The surface our binder covers is part strand and part helix, with loops alongside, and it mixes hydrophobic side chains with charged and polar ones. It belongs to a target known here simply as Toxin, possibly one domain of a larger protein. All structures and outcomes are computed, so better and worse reflect predicted interfaces rather than measured affinities.

Here is the target: MVVNGWTLFAHPLLLDQLGRATAAVEKAKAADPEGYRGTAQAKLLAMLVTLIFETIPADPTRPDYRQGGTLGSARKHWFRAKFGNGRFRLFFRYDSRSKVIIFAWVNDQSTLRTYGAKTDAYRVFKGMLDAGNPPDDWQTLLAAASDRAATERLDQAKPLDHPPSGAE

And here is the starting binder, a nanobody: DVQLQESGGGLVQAGGSLRLSCAASGSDLKNIVVGWWRQAPGKEREFVARIINDYVIRLADSVKGRFTISIDSAENTLALQMNRLKPEDTAVYYCFAKTDSDYWGQGTQVTVSS

Backbone model:
């Protein structure tokens, strides 16, 4: 998937989250085809998809994506985009030389329920990196995200918000 | 520590073809970013093509339809097939690999005469 010259990949962790979020929205659509777009899960999925396929690829180097040293001083190569009134963060890395973006994880509503209101997204993600999933290492992260099955899953997550011409 | 060695450069007439090769040691070329940059005299090094995981290809607009990039996994080599060459393709061509670090070859000269 190429957007604005950037090649997009997603780690299986995020692909699983996208799959569950999409399934939840499809269920809501089946139950209320006229009203499902007003649901919280449909709005959050739309924001997340817009970040992945439009906003971040427009310029992943924006200073407002920097988290600084919040994940630890050795992890400034991780970036995040805030959304949903600042409640959610989509974590990603990029490499400007190769024009690659790798999306890794989002603290979704399931994450908030699992860890409670006292847990912030940075603590959870730092713990995941400490445990090695997602890997902090660029080569290992890229290998998982660039697998053919993973790239096909990400391509299928892009919504068709234009007539299906095959151009997208 | 990855080592890269380019070959296949030379002098060619406009409209001709060349095939560049880059032999790699110290890492398997699969599952990393590998590619070609070039530098013309007095210009900055510019992107030509790269390939990820043997199939995710990006080409510079100026070479689309003329250049093809591929990996030979058995030989652990990166190739650039350059067709319909133009004088503006004249440059030193560098093999590039990215793991956690960036690695460059020594370069191979391509000269396209009009």
């Amino acid at each position: 998937m190429v957007v604005n010259g950037w090649t997009l990949f997603a780690h299986p962790l995020l692909l699983d989250q996208l799959g569950r979020a999409t399934a939840a929205v499809e269920k809501a659509k089946a139950a209320d085809p006229e009203g499902y777009r007003g649901t919280a899960q449909a709005k959050l999925l739309a924001m997340l998809v817009t970040l992945i396929f439009e906003t971040i690829p427009a310029d992943p180097t924006r200073p407002d994506y920097r988290q600084g040293g919040t994940l630890g001083s050795a992890r400034k190569h991780w970036f995040r985009a805030k959304f949903g009134n600042g409640r959610f963060r989509l974590f990603f890395r990029y490499d400007s030389r190769s024009k690659v973006i790798i999306f890794a994880w989002v603290n979704d509503q399931s994450t908030l329920r699992t860890y409670g209101a006292k847990t912030d997204a940075y603590r959870v993600f730092k713990g995941m990196l400490d445990a090695g999933n997602p890997p902090d290492d660029w080569q290992t992260l890229l290998a998982a995200a660039s697998d053919r099955a993973a790239t096909e899953r990400l391509d299928q997550a892009k919504p068709l918000d234009h007539p299906p011409s095959g151009a997208e | 520590d990855v080592q890269l060695q380019e070959s296949g450069g030379g002098l060619v007439q406009a409209g001709g073809s060349l095939r560049l090769s880059c032999a790699a040691s110290g890492s398997d070329l699969k599952n990393i970013v590998v590619g070609w940059w070039r530098q013309a005299p007095g210009k900055e090094r510019e992107f030509v093509a790269r390939i990820i995981n043997d199939y995710v290809i990006r080409l510079a607009d100026s070479v689309k339809g003329r250049f093809t990039i591929s990996i030979d996994s058995a030989e652990n080599t990166l190739a650039l097939q350059m067709n319909r060459l133009k004088p503006e393709d004249t440059a030193v061509y560098y093999c590039f690999a990215k793991t956690d670090s960036d690695y460059w070859g020594q370069g191979t000269q391509v000269t396209v005469s009009s």

We number each chain sequentially, without an antibody scheme. Each variant is made from the best design so far and compared with it.

We begin with N53F in CDR2, where asparagine rests against the target's S146 and hydrogen-bonds to its backbone. With N53F applied, predicted binding is greatly reduced. No reliable pose emerges, so we can only infer that a bulky ring, unable to make that bond, suits this polar spot poorly.

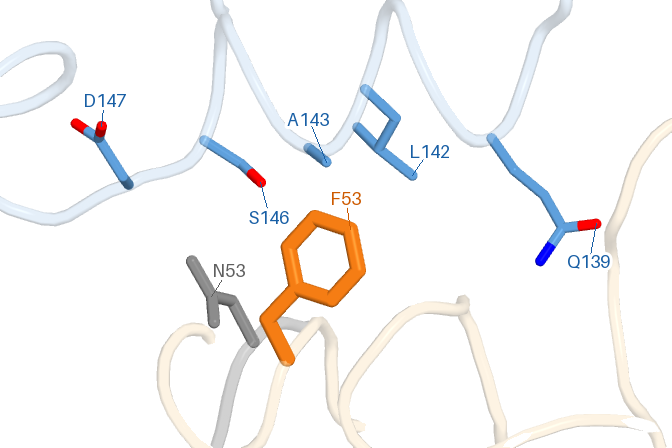
N53F near target Q139, L142, A143 and S146, with the old side chain gray, the new one orange and target residues blue. Throughout, dashed lines are the polar contacts of just the one model drawn; some don't hold up in repeat predictions, and the text doesn't count them.

In CDR1, I32S replaces an isoleucine lying against the target's Q139. For this variant, predicted affinity stays about level, and we keep isoleucine. The serine hydrogen-bonds to Q139, as do the binder's S27 and N31 backbone, so polar contacts may offset the lost packing.

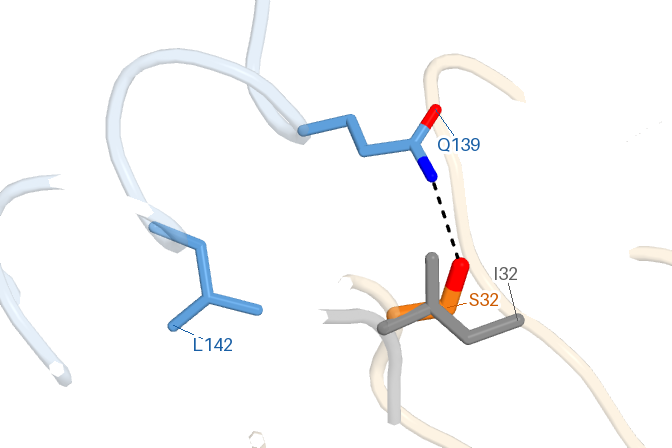
I32S beside target Q139 and L142.

Next door, N31K changes an asparagine that touches the target's A143. Should it be adopted, the target is expected to be held more weakly. Lysine only grazes the target's Q139, and probably gives little in return for leaving A143.

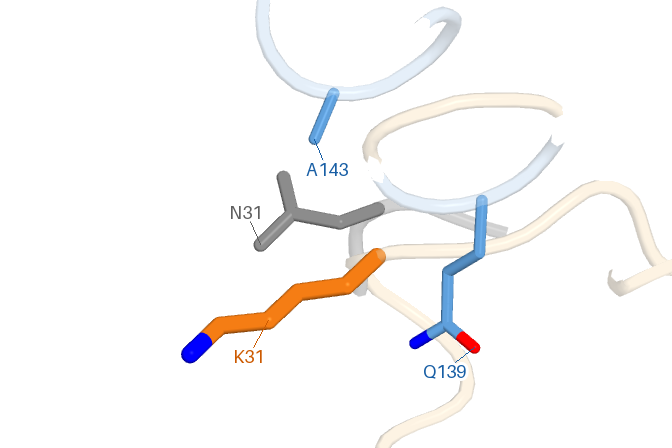
N31K with target Q139 and A143.

Over in CDR3, D102P removes an aspartate that forms a salt bridge with the target's R97. With proline in place, modelled binding is far weaker, and no dependable pose is found. The lost charge is a tempting explanation, but proline also restricts the backbone and removes its amide hydrogen, which may distort the loop.

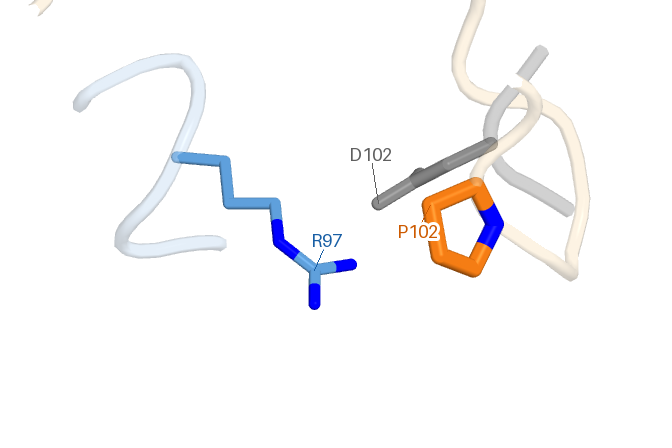
D102P beside target R97.

Now we pair L29V with N31F. The leucine has no steady target contact, while the asparagine touches the target's A143. Predicted affinity rises, and both mutations are carried forward. Each new side chain merely brushes the target's Q139, but the backbones of binder K30 and I32 now hydrogen-bond to it, and I32 reaches target L142. Binder V33 leaves target S98, and binder K98 loses its salt bridge to target D95. CDR1 seems to settle better against the helix, though we cannot credit either mutation alone.

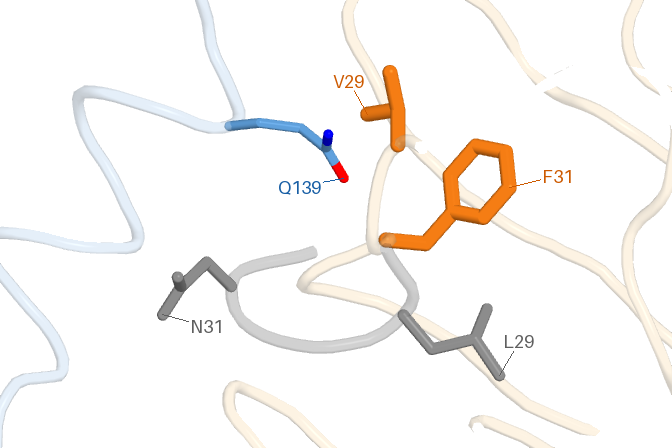
L29V and N31F near target Q139, with the old binder laid onto the new pose.

Y55R changes a CDR2 tyrosine that lies against the target's R148 and hydrogen-bonds to its T151 and S146 backbone. Should we adopt it, the target is predicted to be held more tightly, and this becomes the best design so far. Arginine keeps those contacts while bringing a like charge close to R148, and binder N53 stops packing against S146. The contacts do not explain the gain.

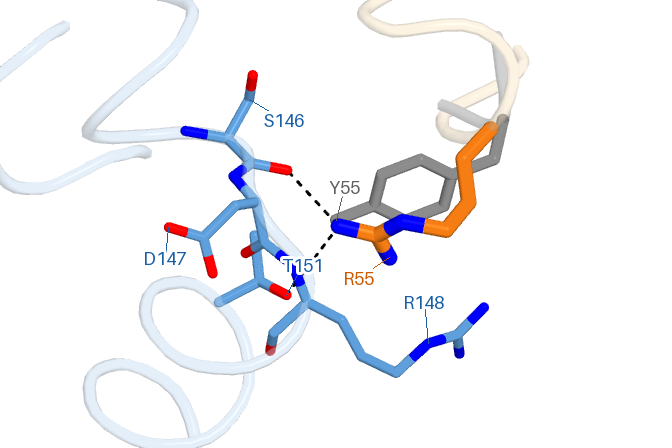
Y55R among target S146, D147, R148 and T151.

F96W enlarges a CDR3 ring that sits against the target's R97. With F96W applied, computed binding is enhanced, so we carry it forward. Tryptophan covers both R97 and its neighbor S98, and binder D102 now packs against R97 too, although binder K98 leaves target W138. The broader ring plausibly fits this target loop more fully.

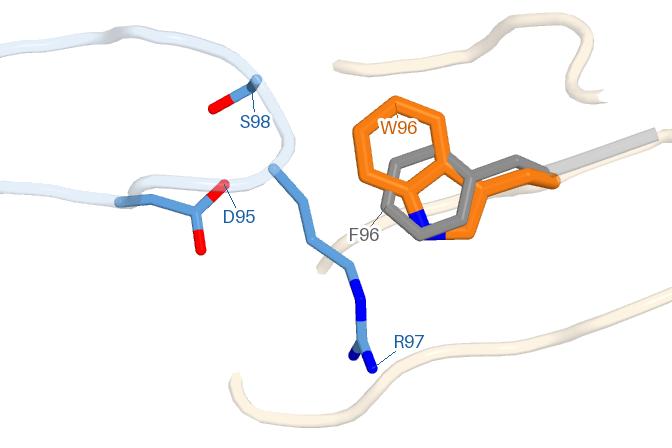
F96W with target D95, R97 and S98.

Consider I32H together with T99H. The isoleucine touches the target's Q139, L142 and A143, with a backbone hydrogen bond to Q139, while the threonine skims target W138 and Q139. For this pair, predicted affinity falls. Both histidines contact Q139, but L142 loses touch with binder positions 32 and 52, and binder V56 leaves target F9. Lost hydrophobic packing may outweigh the new polar contacts, with either mutation potentially responsible.

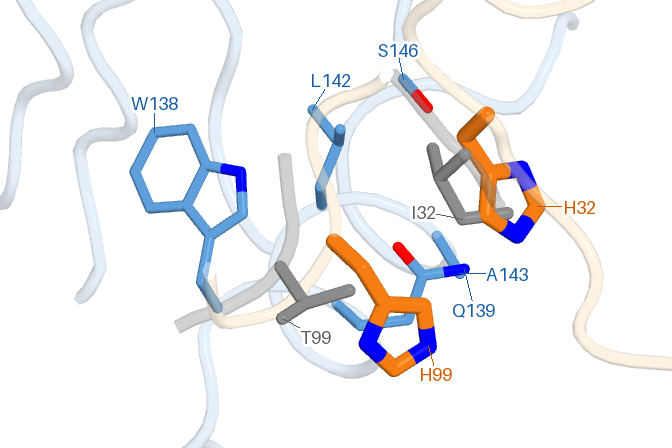
I32H and T99H near target W138, Q139, L142 and A143.

I52T alters the CDR2 isoleucine nestled against the target's F9 and L142. Should threonine take its place, the expected hold on the target is far weaker. There is no trustworthy pose to inspect, but a smaller, more polar side chain would likely cover this hydrophobic patch poorly.

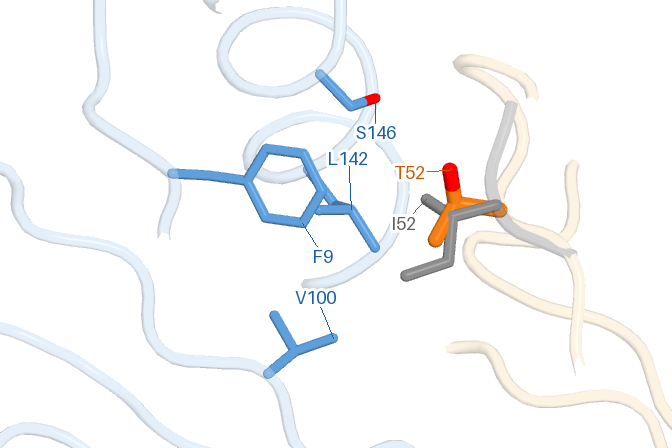
I52T laid onto the earlier design's pose, with target F9, V100, L142 and S146.

F31N and R55Y together restore two starting residues. The phenylalanine grazes the target's Q139, and the arginine lies along target R148 and bonds to the S146 backbone. With both applied, predicted binding is reduced. Asparagine still brushes Q139, and tyrosine keeps the arginine's partners and bonds to target T151. However, the CDR1 backbone bonds to Q139 disappear, as does binder I32's contact with target L142. This suggests that F31 helps arrange the loop, though the two reversals are not separated.

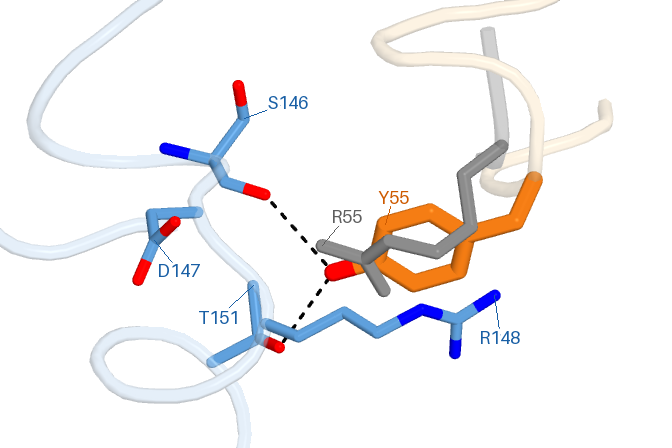
R55Y among target S146, D147, R148 and T151.

R50K keeps the charge of a CDR2 arginine that hydrogen-bonds to the target's T7 and S98 backbone. For this variant, computed affinity falls sharply. Lysine retains the S98 bond but misses T7, and binder R58 comes away from target K99. Arginine's branched head can probably bridge these sites in a way that lysine's single amino group cannot.

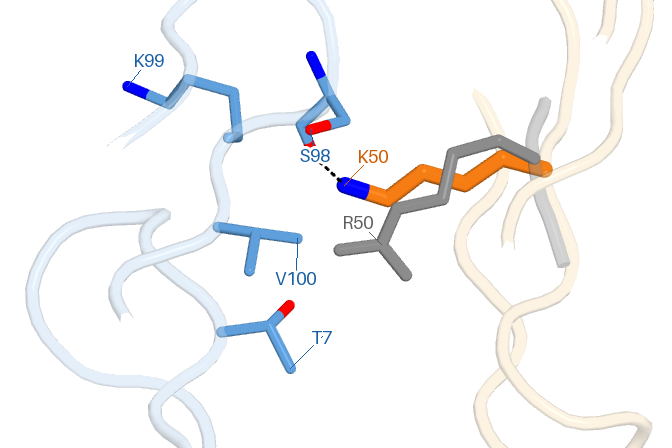
R50K with target T7, S98, K99 and V100.

D102E lengthens the aspartate that touches the target's R97 and pairs with its charge. Should it be adopted, the target is predicted to be held about equally tightly, so aspartate stays. Glutamate makes the same contacts, and the extra length appears easy to accommodate.

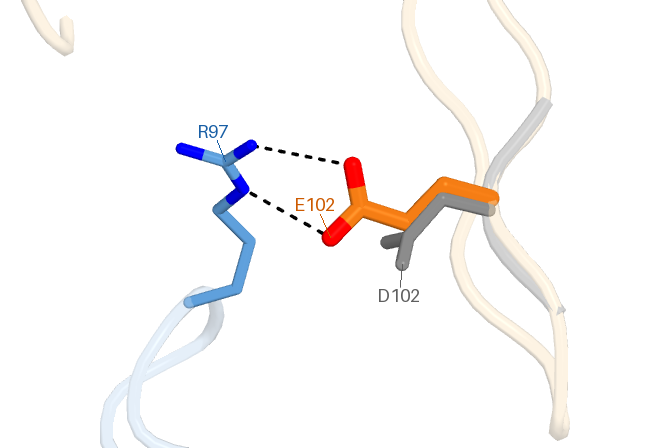
D102E beside target R97.

Now take W96L with D100K. The tryptophan covers the target's R97 and S98. The aspartate forms a salt bridge with target R93, touches W138 and bonds to its backbone, and sits near the like charge of target D137. With both applied, modelled binding is greatly reduced. Leucine reaches only R97, and lysine just grazes D137. Losing either the broad ring or the aspartate's network could account for the drop.

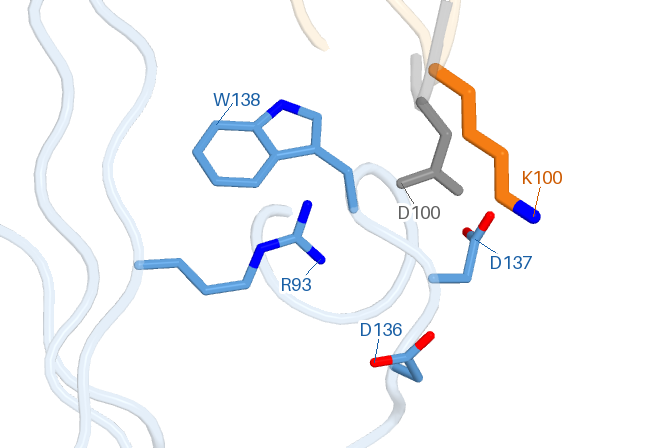
D100K among target R93, D136, D137 and W138.

D102S takes away the charge that pairs with the target's R97. Here predicted affinity stays roughly level, and the best design so far is unchanged. Serine hardly reaches R97, and binder W104 loses its contact there too. The salt bridge therefore looks dispensable, which points to the backbone as proline's likely problem.

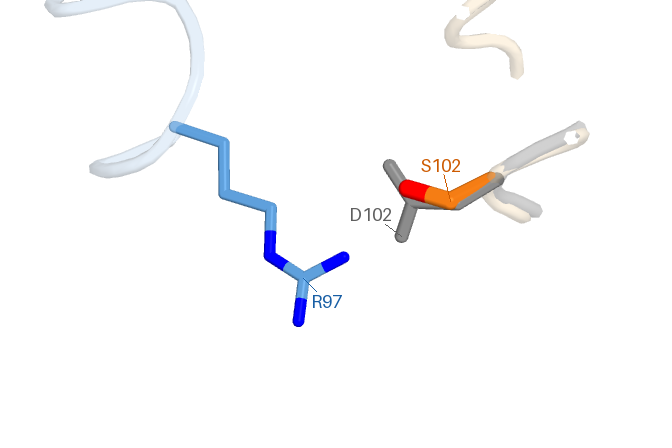
D102S beside target R97.

R55H replaces the arginine that lies against the target's R148 and bonds to its S146 backbone. Should histidine be adopted, the expected hold is about the same, and we retain arginine. Both contacts survive, and removing the like charge brings no clear benefit, so repulsion here appears to matter little.

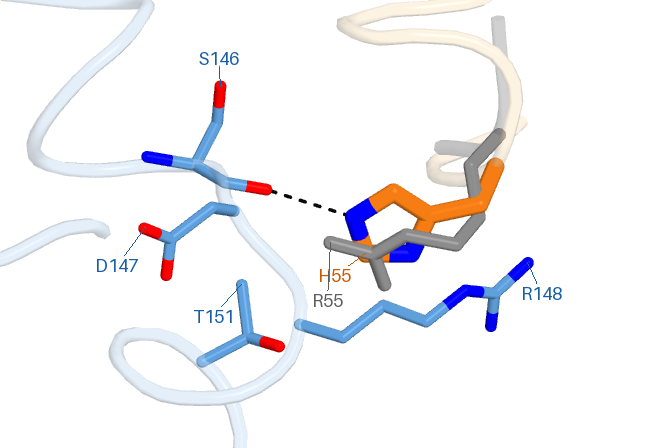
R55H among target S146, D147, R148 and T151.

R50W and R58E change two CDR2 arginines, the first bonded to the target's T7 and S98 backbone, the second resting on its K99. With the pair applied, predicted binding is much weaker, and no convincing pose results. Glutamate might seem a good partner for K99, but tryptophan probably cannot reproduce R50's bonds. We cannot tell how much each contributes.

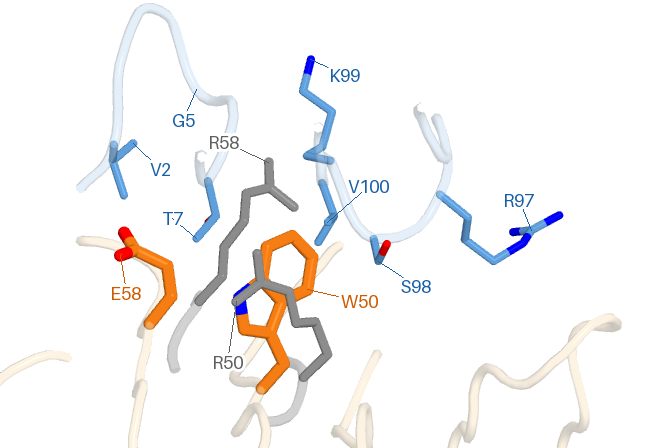
R50W and R58E near target G5, T7, S98 and K99.

T99Y puts a large ring where the binder's threonine lightly touches the target's W138 and Q139. For this variant, modelled affinity falls. Tyrosine packs against Q139, and some packing is gained elsewhere, but binder I32 loses its backbone bond to Q139 and its contact with target A143. The ring may be disturbing CDR1's seat on the helix.

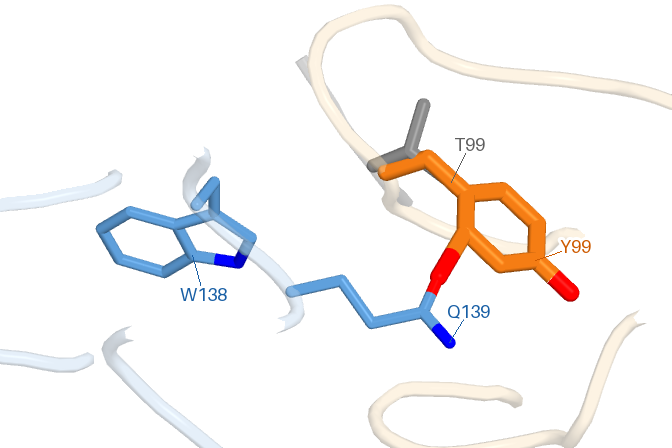
T99Y beside target W138 and Q139.

D100R reverses the charge of the aspartate that engages the target's R93 and W138, close to its D137. Should it be adopted, the target is predicted to be held more weakly. Arginine does form a salt bridge with D137, but it gives up R93 and W138, apparently the more valuable partners.

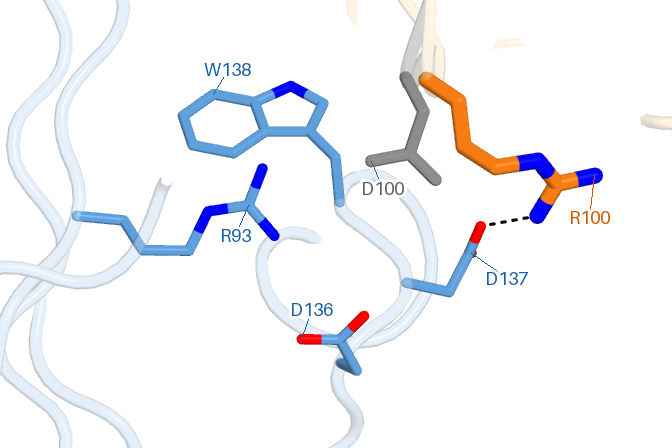
D100R among target R93, D136, D137 and W138.

The best design overall carries L29V, N31F, Y55R and F96W. Its predicted binding is far better than that of the starting nanobody, and its interface is modelled with confidence.

Here is its sequence: DVQLQESGGGLVQAGGSLRLSCAASGSDVKFIVVGWWRQAPGKEREFVARIINDRVIRLADSVKGRFTISIDSAENTLALQMNRLKPEDTAVYYCWAKTDSDYWGQGTQVTVSS

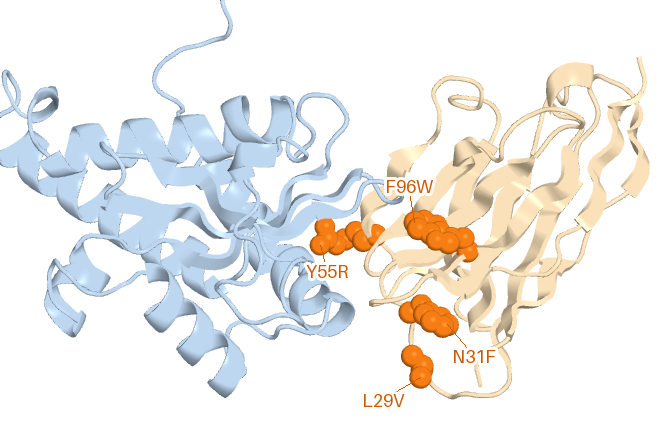
The whole final complex, with the target pale blue, the binder pale orange and the side chains changed from the start as orange spheres.

So what does this target want from a binder? In CDR2, the predictions favor arginine at 50 to bridge the target's T7 and S98, hydrophobic isoleucine at 52 against its F9 and L142, and a small polar asparagine at 53 beside its S146. At binder position 55, arginine or histidine serves about equally well. In CDR3, they favor tryptophan at 96 over the target's R97 and S98, and aspartate at 100 facing its R93 and W138. In CDR1, they favor V29 with F31, a pairing that seems to bring the loop's backbone onto the target's Q139.

The predictions tolerate aspartate, glutamate or serine at binder position 102, but argue against proline there. They also argue against lysine at 31 or 50, threonine at 52, bulky rings at 53 or 99, and a positive charge at 100. On this surface, a new contact tends to go unrewarded when it costs hydrophobic packing or the backbone hydrogen bonds already in place.